User: Which surface of the target does this minibinder cover? The target is a bacterial thioesterase domain-containing protein, possibly just one domain of it.

Target sequence: MSDPLTAQEQHKRRQAVRELMPRTPFIGGLGIVFERYEPDDVVIRLPFRTDLTNDGTYFHGGVIASVMDTAGAAAAWSNHDFDRGTRAATVAMSIQYTGAAKRCDLLCHARTARRRKELTFTEITATDPDGNIVAHAVQTYRIV

Starting binder: MTLKEKEELLAFAQEQKVSAEARDAANDGFHGPFDLAVGLAILIASLEREIAELRRTGRVEDPT

Co-folded model of the target and the binder:
């Protein structure tokens, strides 16, 4: 059995996850930027690009979902206890697309609703830069 | 990030990858889409390229 991580070690691991996410192949390729990364409270911005749209104007629904999934995951990691595990998957995510954002950045605001053992339940709201709602999601994220 | 900050993060990531792999050896059979050790390997490779480029160009931090 390994010794427990110190508080400083836990903090540095949480920060390393913030740094690696924009560097991964798919999500890094989208060009995400962390605007906020606080315990259980994360904001990710996706800069607008026409090649991420349906039609030159509106982000593809799958792109929106990908960034919302990433934001929920980041919220889970942002206050994760690394003595509990380091391997993860999204178990489920449910998205309602309730609005649209015309030719502008997407902001995904994620907050942790609850942690239970290996599961983290997060809530994600995607907006335009003016705060107009684009989508809402709930996510279950598992870290073991 | 500045060159110094990248070098510090690289050293930390290298140490933590070893630690994460040791802890993973105790875990049985999980094959999820994210693994901290794999993520740290990606971070390490990326930082190595970024540091090499900053050194090649004589700059202290990334351009915009």
């Amino acid at each position: 059995m390994s010794d427990p991580l110190t508080a400083q070690e836990q903090h540095k691991r949480r920060q390393a996850v913030r740094e690696l996410m924009p560097r991964t192949p798919f999500i890094g390729g989208l060009g995400i930027v962390f605007e906020r990364y606080e315990p259980d409270d994360v904001v990710i911005r996706l800069p607008f690009r026409t090649d991420l749209t349906n039609d030159g104007t509106y982000f593809h629904g799958g792109v929106i979902a990908s960034v919302m999934d990433t934001a929920g995951a980041a919220a889970a990691w942002s206050n994760h206890d690394f003595d509990r595990g380091t391997r993860a998957a999204t178990v489920a995510m449910s998205i309602q697309y309730t609005g649209a954002a015309k030719r502008c950045d997407l902001l995904c605001h994620a907050r942790t609703a609850r942690r239970r053992k290996e599961l983290t339940f997060t809530e994600i709201t995607a907006t335009d830069p003016d705060g107009n709602i684009v989508a809402h999601a709930v996510q279950t994220y598992r870290i073991v | 990030m500045t060159l110094k900050e990248k070098e510090e993060l690289l050293a930390f990531a290298q140490e933590q990858k070893v630690s994460a792999e040791a802890r993973d050896a105790a875990n049985d059979g999980f094959h999820g889409p994210f693994d901290l050790a794999v993520g740290l390997a990606i971070l390490i490779a990326s930082l190595e390229r970024e540091i090499a480029e900053l050194r090649r160009t004589g700059r202290v931090e990334d351009p915009t």

Model: The modelled site spans a helical stretch near the target's N-terminus, a second helical patch, the strand that follows it, and a strand at the C-terminus. All structures and effects described here come from computational predictions assessed at the interface, not from measurements.

User: Rate F30V in the binder: helps, hurts, or neutral?

Model: Neutral, by prediction. Neither the starting binder nor this loop mutant can be placed reliably on the target, so there are no contacts to compare. The start remains the reference, the best design so far.

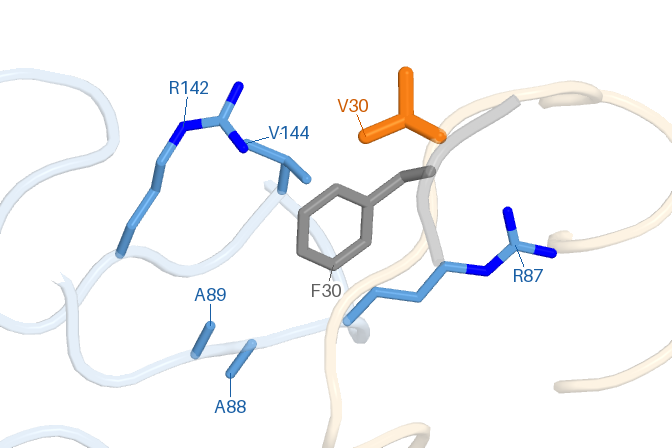
F30V near target R87, A88, A89, R142 and V144, with the old side chain gray, the new one orange and target residues blue. Only one of the repeated predictions is pictured each time, with dashes for its possible hydrogen bonds; the discussion ignores those that don't recur across predictions.

User: Classify the L36D mutant as affinity-enhancing, affinity-reducing, or neutral.

Model: It is predicted to be neutral. An acid replaces a hydrophobic residue in the binder's second helix, but the binding mode is uncertain with either. The reference stands.

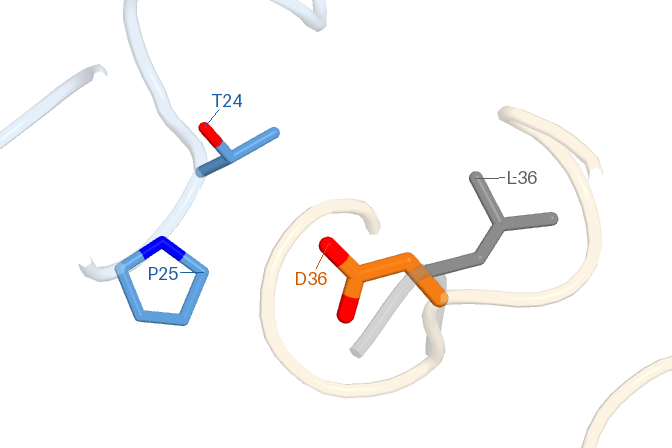
L36D near target T24 and P25, with the old binder laid onto the new pose.

User: Could D24N cost the binder some of its grip?

Model: No, the predicted grip tightens. The binder now takes a defined position, with N24 in its first helix hydrogen bonding to target R87 and resting against it. An acid might seem the natural partner for arginine, but a neutral amide, which can both donate and accept hydrogen bonds, apparently suits this spot better. This mutant becomes the reference.

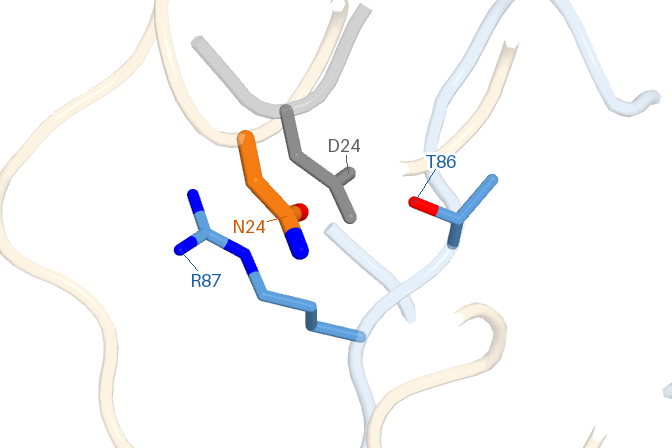
D24N beside target T86 and R87.

User: Can the D35I mutant out-bind the reference?

Model: No, it is predicted to fall far short. D35, on the binder's strand, lies against target R87, and with isoleucine there is no dependable placement. A branched hydrocarbon probably makes a poor neighbor for that charged side chain. D35 stays.

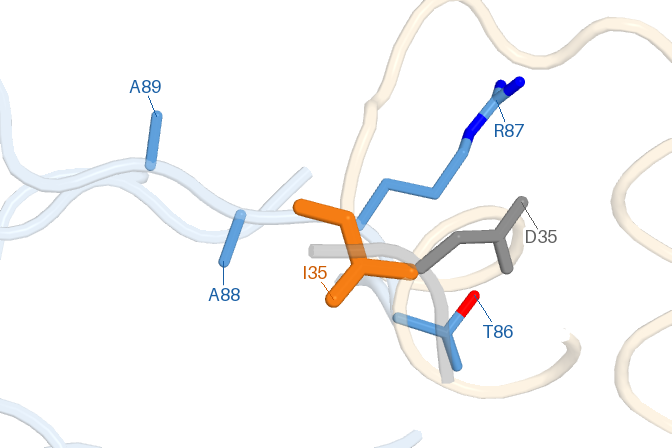
D35I laid onto the earlier design's pose, near target T86, R87, A88 and A89.

User: Does L36H enhance binding?

Model: No, it reduces predicted binding. Binder L36 nestles against target F82 and T86, and its backbone hydrogen bonds with that of T86. With histidine the docking becomes uncertain, suggesting that a polar ring fits this patch poorly. Leucine is kept.

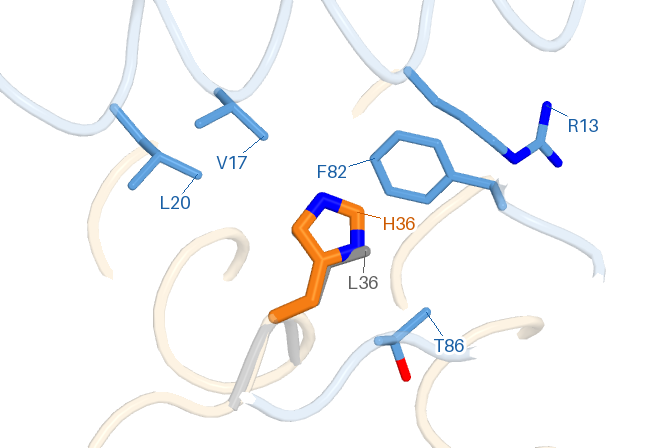
L36H among target R13, V17, L20, F82 and T86.

User: I'm worried F30K with P33Q might wreck binding. Should I be?

Model: No, the pair is expected to enhance it. In the binder's loop, F30 touches target R87, A88, R142 and V144 and bonds to R87 through its backbone, whereas K30 only grazes R87. On the binder's strand, Q33 keeps proline's contact with target A89 and adds hydrogen bonds to the backbones of A88 and T90, although binder F34 stops leaning on A88.

The bond to A88 joins backbone to backbone, and proline lacks the NH used in such pairing. That could explain the gain, but neither substitution is tested alone. Both enter the reference.

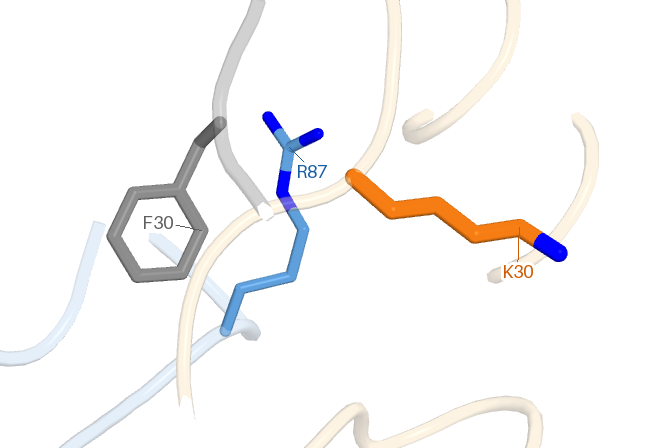
F30K beside target R87, with the old binder laid onto the new pose.

User: Does E50Q help, hurt, or make no difference?

Model: It hurts in the prediction. E50, in the binder's second helix, forms a salt bridge with target R23, while glutamine finds no lasting partner. The first helix also rearranges its contacts, with binder F12 trading target R13 for Q15 and A16. Losing the charge pair is a plausible cause, and E50 is retained.

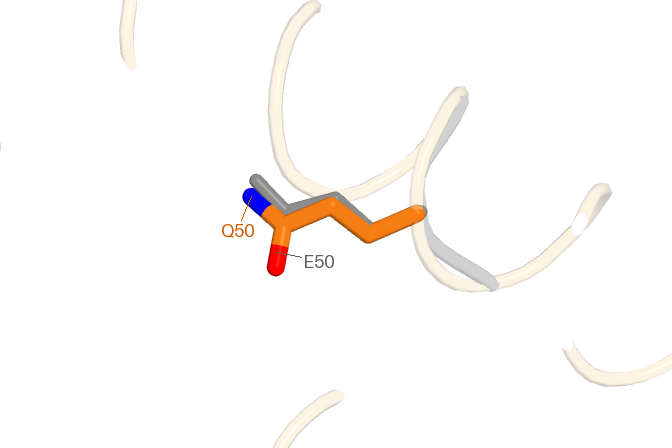
E50Q, with the old binder laid onto the new pose and no target residue close enough to draw.

User: How would you classify L36P with E50D for affinity?

Model: Strongly affinity-reducing, as modelled. In the reference, binder L36 meets target R13, F82 and T86, and E50 pairs with target R23. The mutant has no reliable placement. Proline may disrupt the backbone bond to target T86, but the shorter acid could contribute too. Neither is kept.

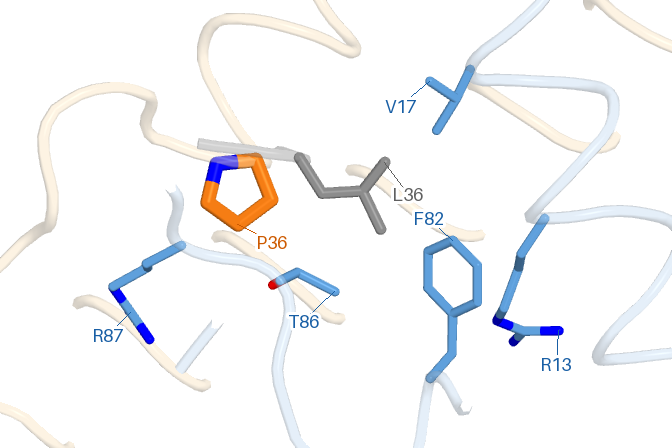
L36P among target R13, V17, F82, T86 and R87.

User: Could H31D weaken the binder's hold?

Model: Yes, the computed hold loosens. H31, in the binder's loop, only brushes target R87, while aspartate gains a salt bridge with target R142. That looks favorable, so the contacts do not explain the loss. H31 stays.

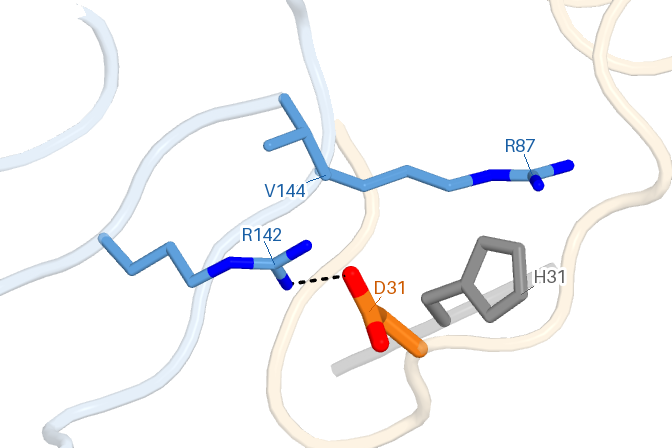
H31D near target R87, R142 and V144.

User: Can L36V with E50D out-bind the reference?

Model: No, its predicted binding falls far short. Binder V36 keeps the backbone bond and packing with target T86, but exchanges R13 and F82 for W77. Binder D50 still forms the salt bridge with target R23. Elsewhere, binder M1 loses target E19 and binder F12 loses target R13. The shorter side chains may seat the binder less well, though their effects cannot be separated. The reference is unchanged.

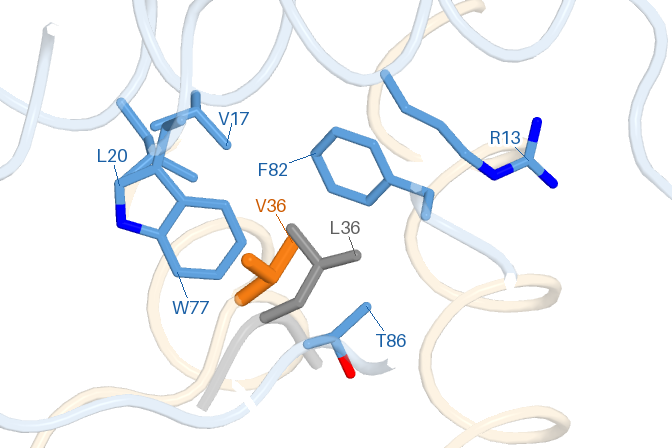
L36V among target R13, V17, L20, W77, F82 and T86.

User: Does N27W with E50D enhance binding?

Model: No, it greatly reduces predicted binding. In the reference, the binder's loop residue N27 lightly touches target R87 and E50 bridges to target R23, while the mutant cannot be positioned with confidence. Tryptophan might crowd the loop, but all three mutants carrying E50D fare very badly, so the shared substitution may be responsible. Both are dropped.

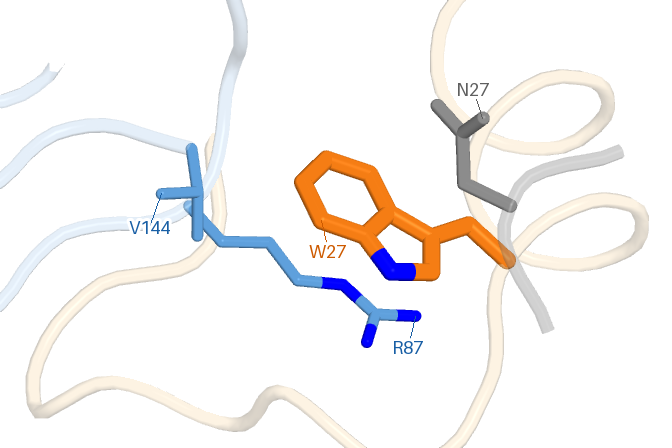
N27W near target R87 and V144.

User: Should I worry that R23S in the binder might wreck binding?

Model: No, it seems to leave predicted binding alone. The binder's R23, in its first helix, hydrogen bonds to the backbone of target R84 and rests on T86, whereas serine hardly reaches T86. Those contacts appear dispensable in this design, but the reference keeps arginine.

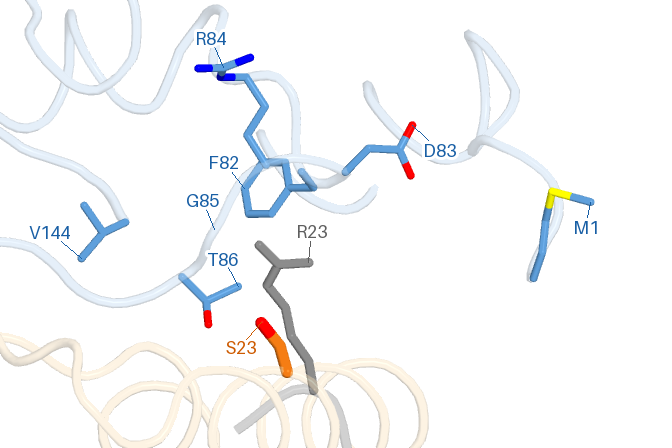
Binder R23S near target F82, D83, R84, G85 and T86.

User: Rate S19R: helps, hurts, or neutral?

Model: It helps, by a large predicted margin. S19, in the binder's first helix, hydrogen bonds to target R13, while arginine forms a salt bridge with target D83. Along that helix, L9 and F12 gain contact with target A16, and Q16 moves from target R13 to F82, though some packing against target R87 and R23 is lost. The long, positive side chain probably anchors the helix at the acid. S19R joins the reference.

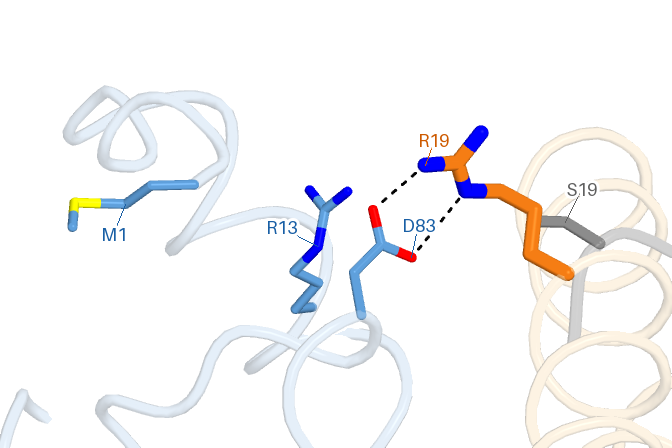
S19R near target M1, R13 and D83.

User: Classify binder R23T as affinity-enhancing, affinity-reducing, or neutral.

Model: Sharply affinity-reducing, by prediction. Binder R23 now lies along target D83 through T86 and hydrogen bonds to the backbones of D83 and R84. Threonine keeps only the T86 contact, and binder L9, Q16 and A20 lose their packing on target A16, F82 and T86, respectively.

Since serine is tolerated in the design with S19, this arginine may matter more once R19 is present. Threonine's branching may also suit the helix poorly. Arginine stays.

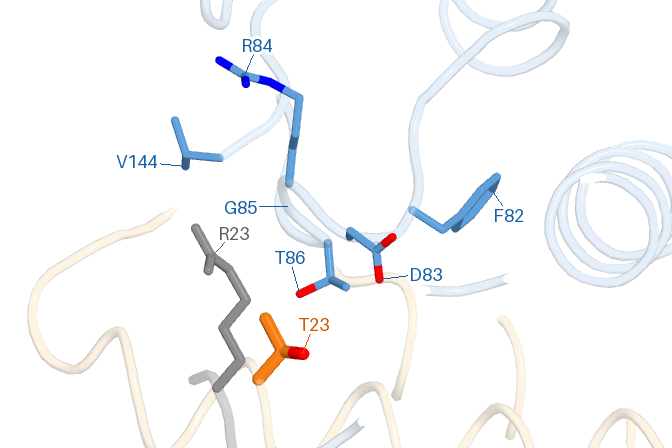
Binder R23T near target F82, D83, R84, G85 and T86.

User: Could E50Q cost this reference some of its grip?

Model: No, the modelled grip stays about as before. The salt bridge with target R23 dwindles to a glancing contact, binder L43 loses that same arginine, and binder I42 picks up target T24. The substitution hurts before S19R, so perhaps the added anchor makes this bridge less necessary. The reference keeps E50.

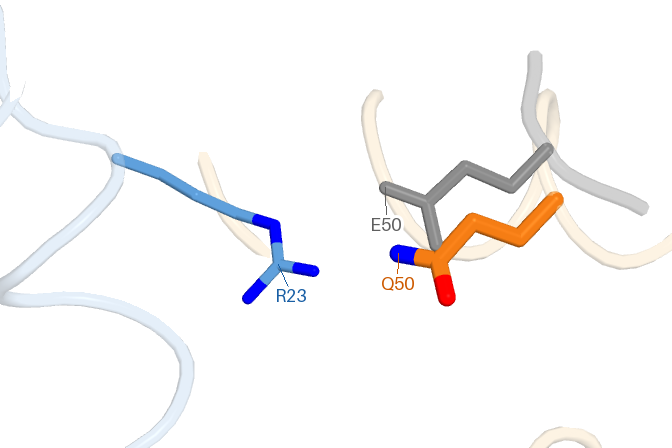
E50Q beside target R23.

User: Can the N24Q mutant out-bind the reference?

Model: No, it is predicted to fall short. Binder N24 now hydrogen bonds to target T86 and sits against R87. Glutamine keeps the packing but loses the bond, and the backbone bond from binder H31 to target R142 also goes. The extra methylene likely puts the amide out of position, so N24 remains.

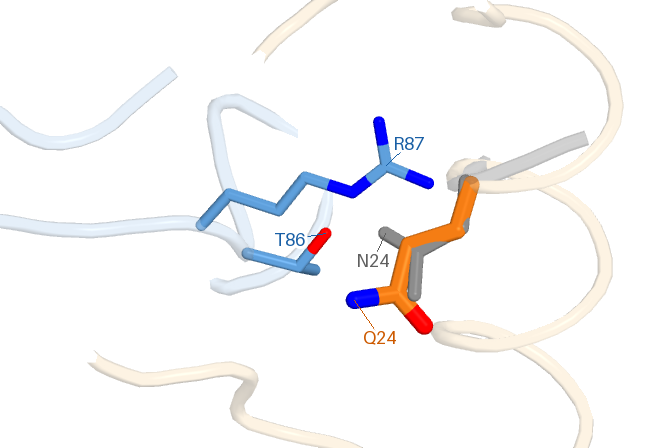
N24Q beside target T86 and R87.

User: Does L9M with R19Y enhance binding?

Model: No, computed binding drops steeply. In the binder's first helix, M9 touches target A16 and E19 just as leucine does. Y19 gives up the salt bridge with target D83 and lies against R13, while binder Q16 leaves target F82. The lost bridge is the likelier cause, though the pair does not isolate it. Neither is carried forward.

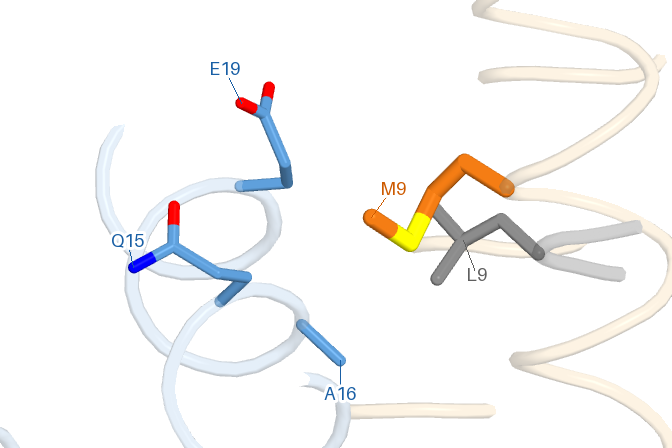
L9M near target Q15, A16 and E19.

User: Which design is best overall?

Model: The one carrying S19R, D24N, F30K and P33Q. It is predicted to bind far better than the start, with a confidently modelled interface.

Final binder: MTLKEKEELLAFAQEQKVRAEARNAANDGKHGQFDLAVGLAILIASLEREIAELRRTGRVEDPT

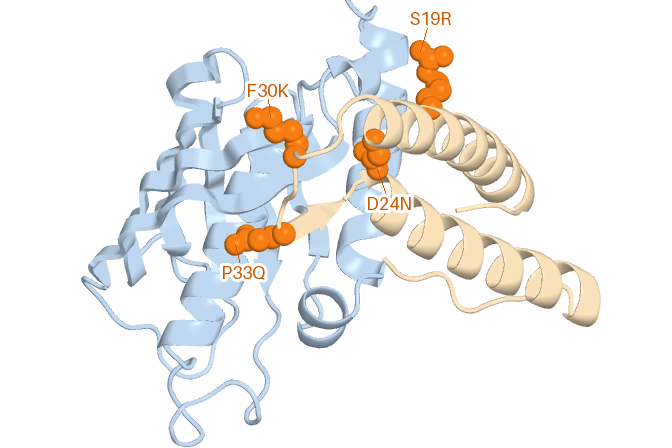
The whole final complex, with the target pale blue, the binder pale orange and side chains that differ from the start as orange spheres.

User: What does this target want from a binder?

Model: The predictions favor backbone pairing with the target's strand, from binder Q33 and F34 to A88 and from binder L36 to T86. Around it they favor leucine at 36 against target W77 and F82, aspartate at 35 opposite target R87, and a short, neutral amide at 24. K30 and Q33 are supported only as a pair.

On the binder's first helix, they favor arginine at 19 for target D83 and, alongside it, arginine at 23 for the nearby target backbone. Hydrophobic binder residues L9, F12 and L43 cover the target's N-terminal helix. Glutamate at 50 pairs with target R23, though it seems to matter less once R19 is in place.

The predictions disfavor isoleucine at binder position 35, histidine at 36, aspartate at 31, the longer amide at 24 and threonine at 23. They also argue against L9M with R19Y, and against E50D combined with L36P, L36V or N27W.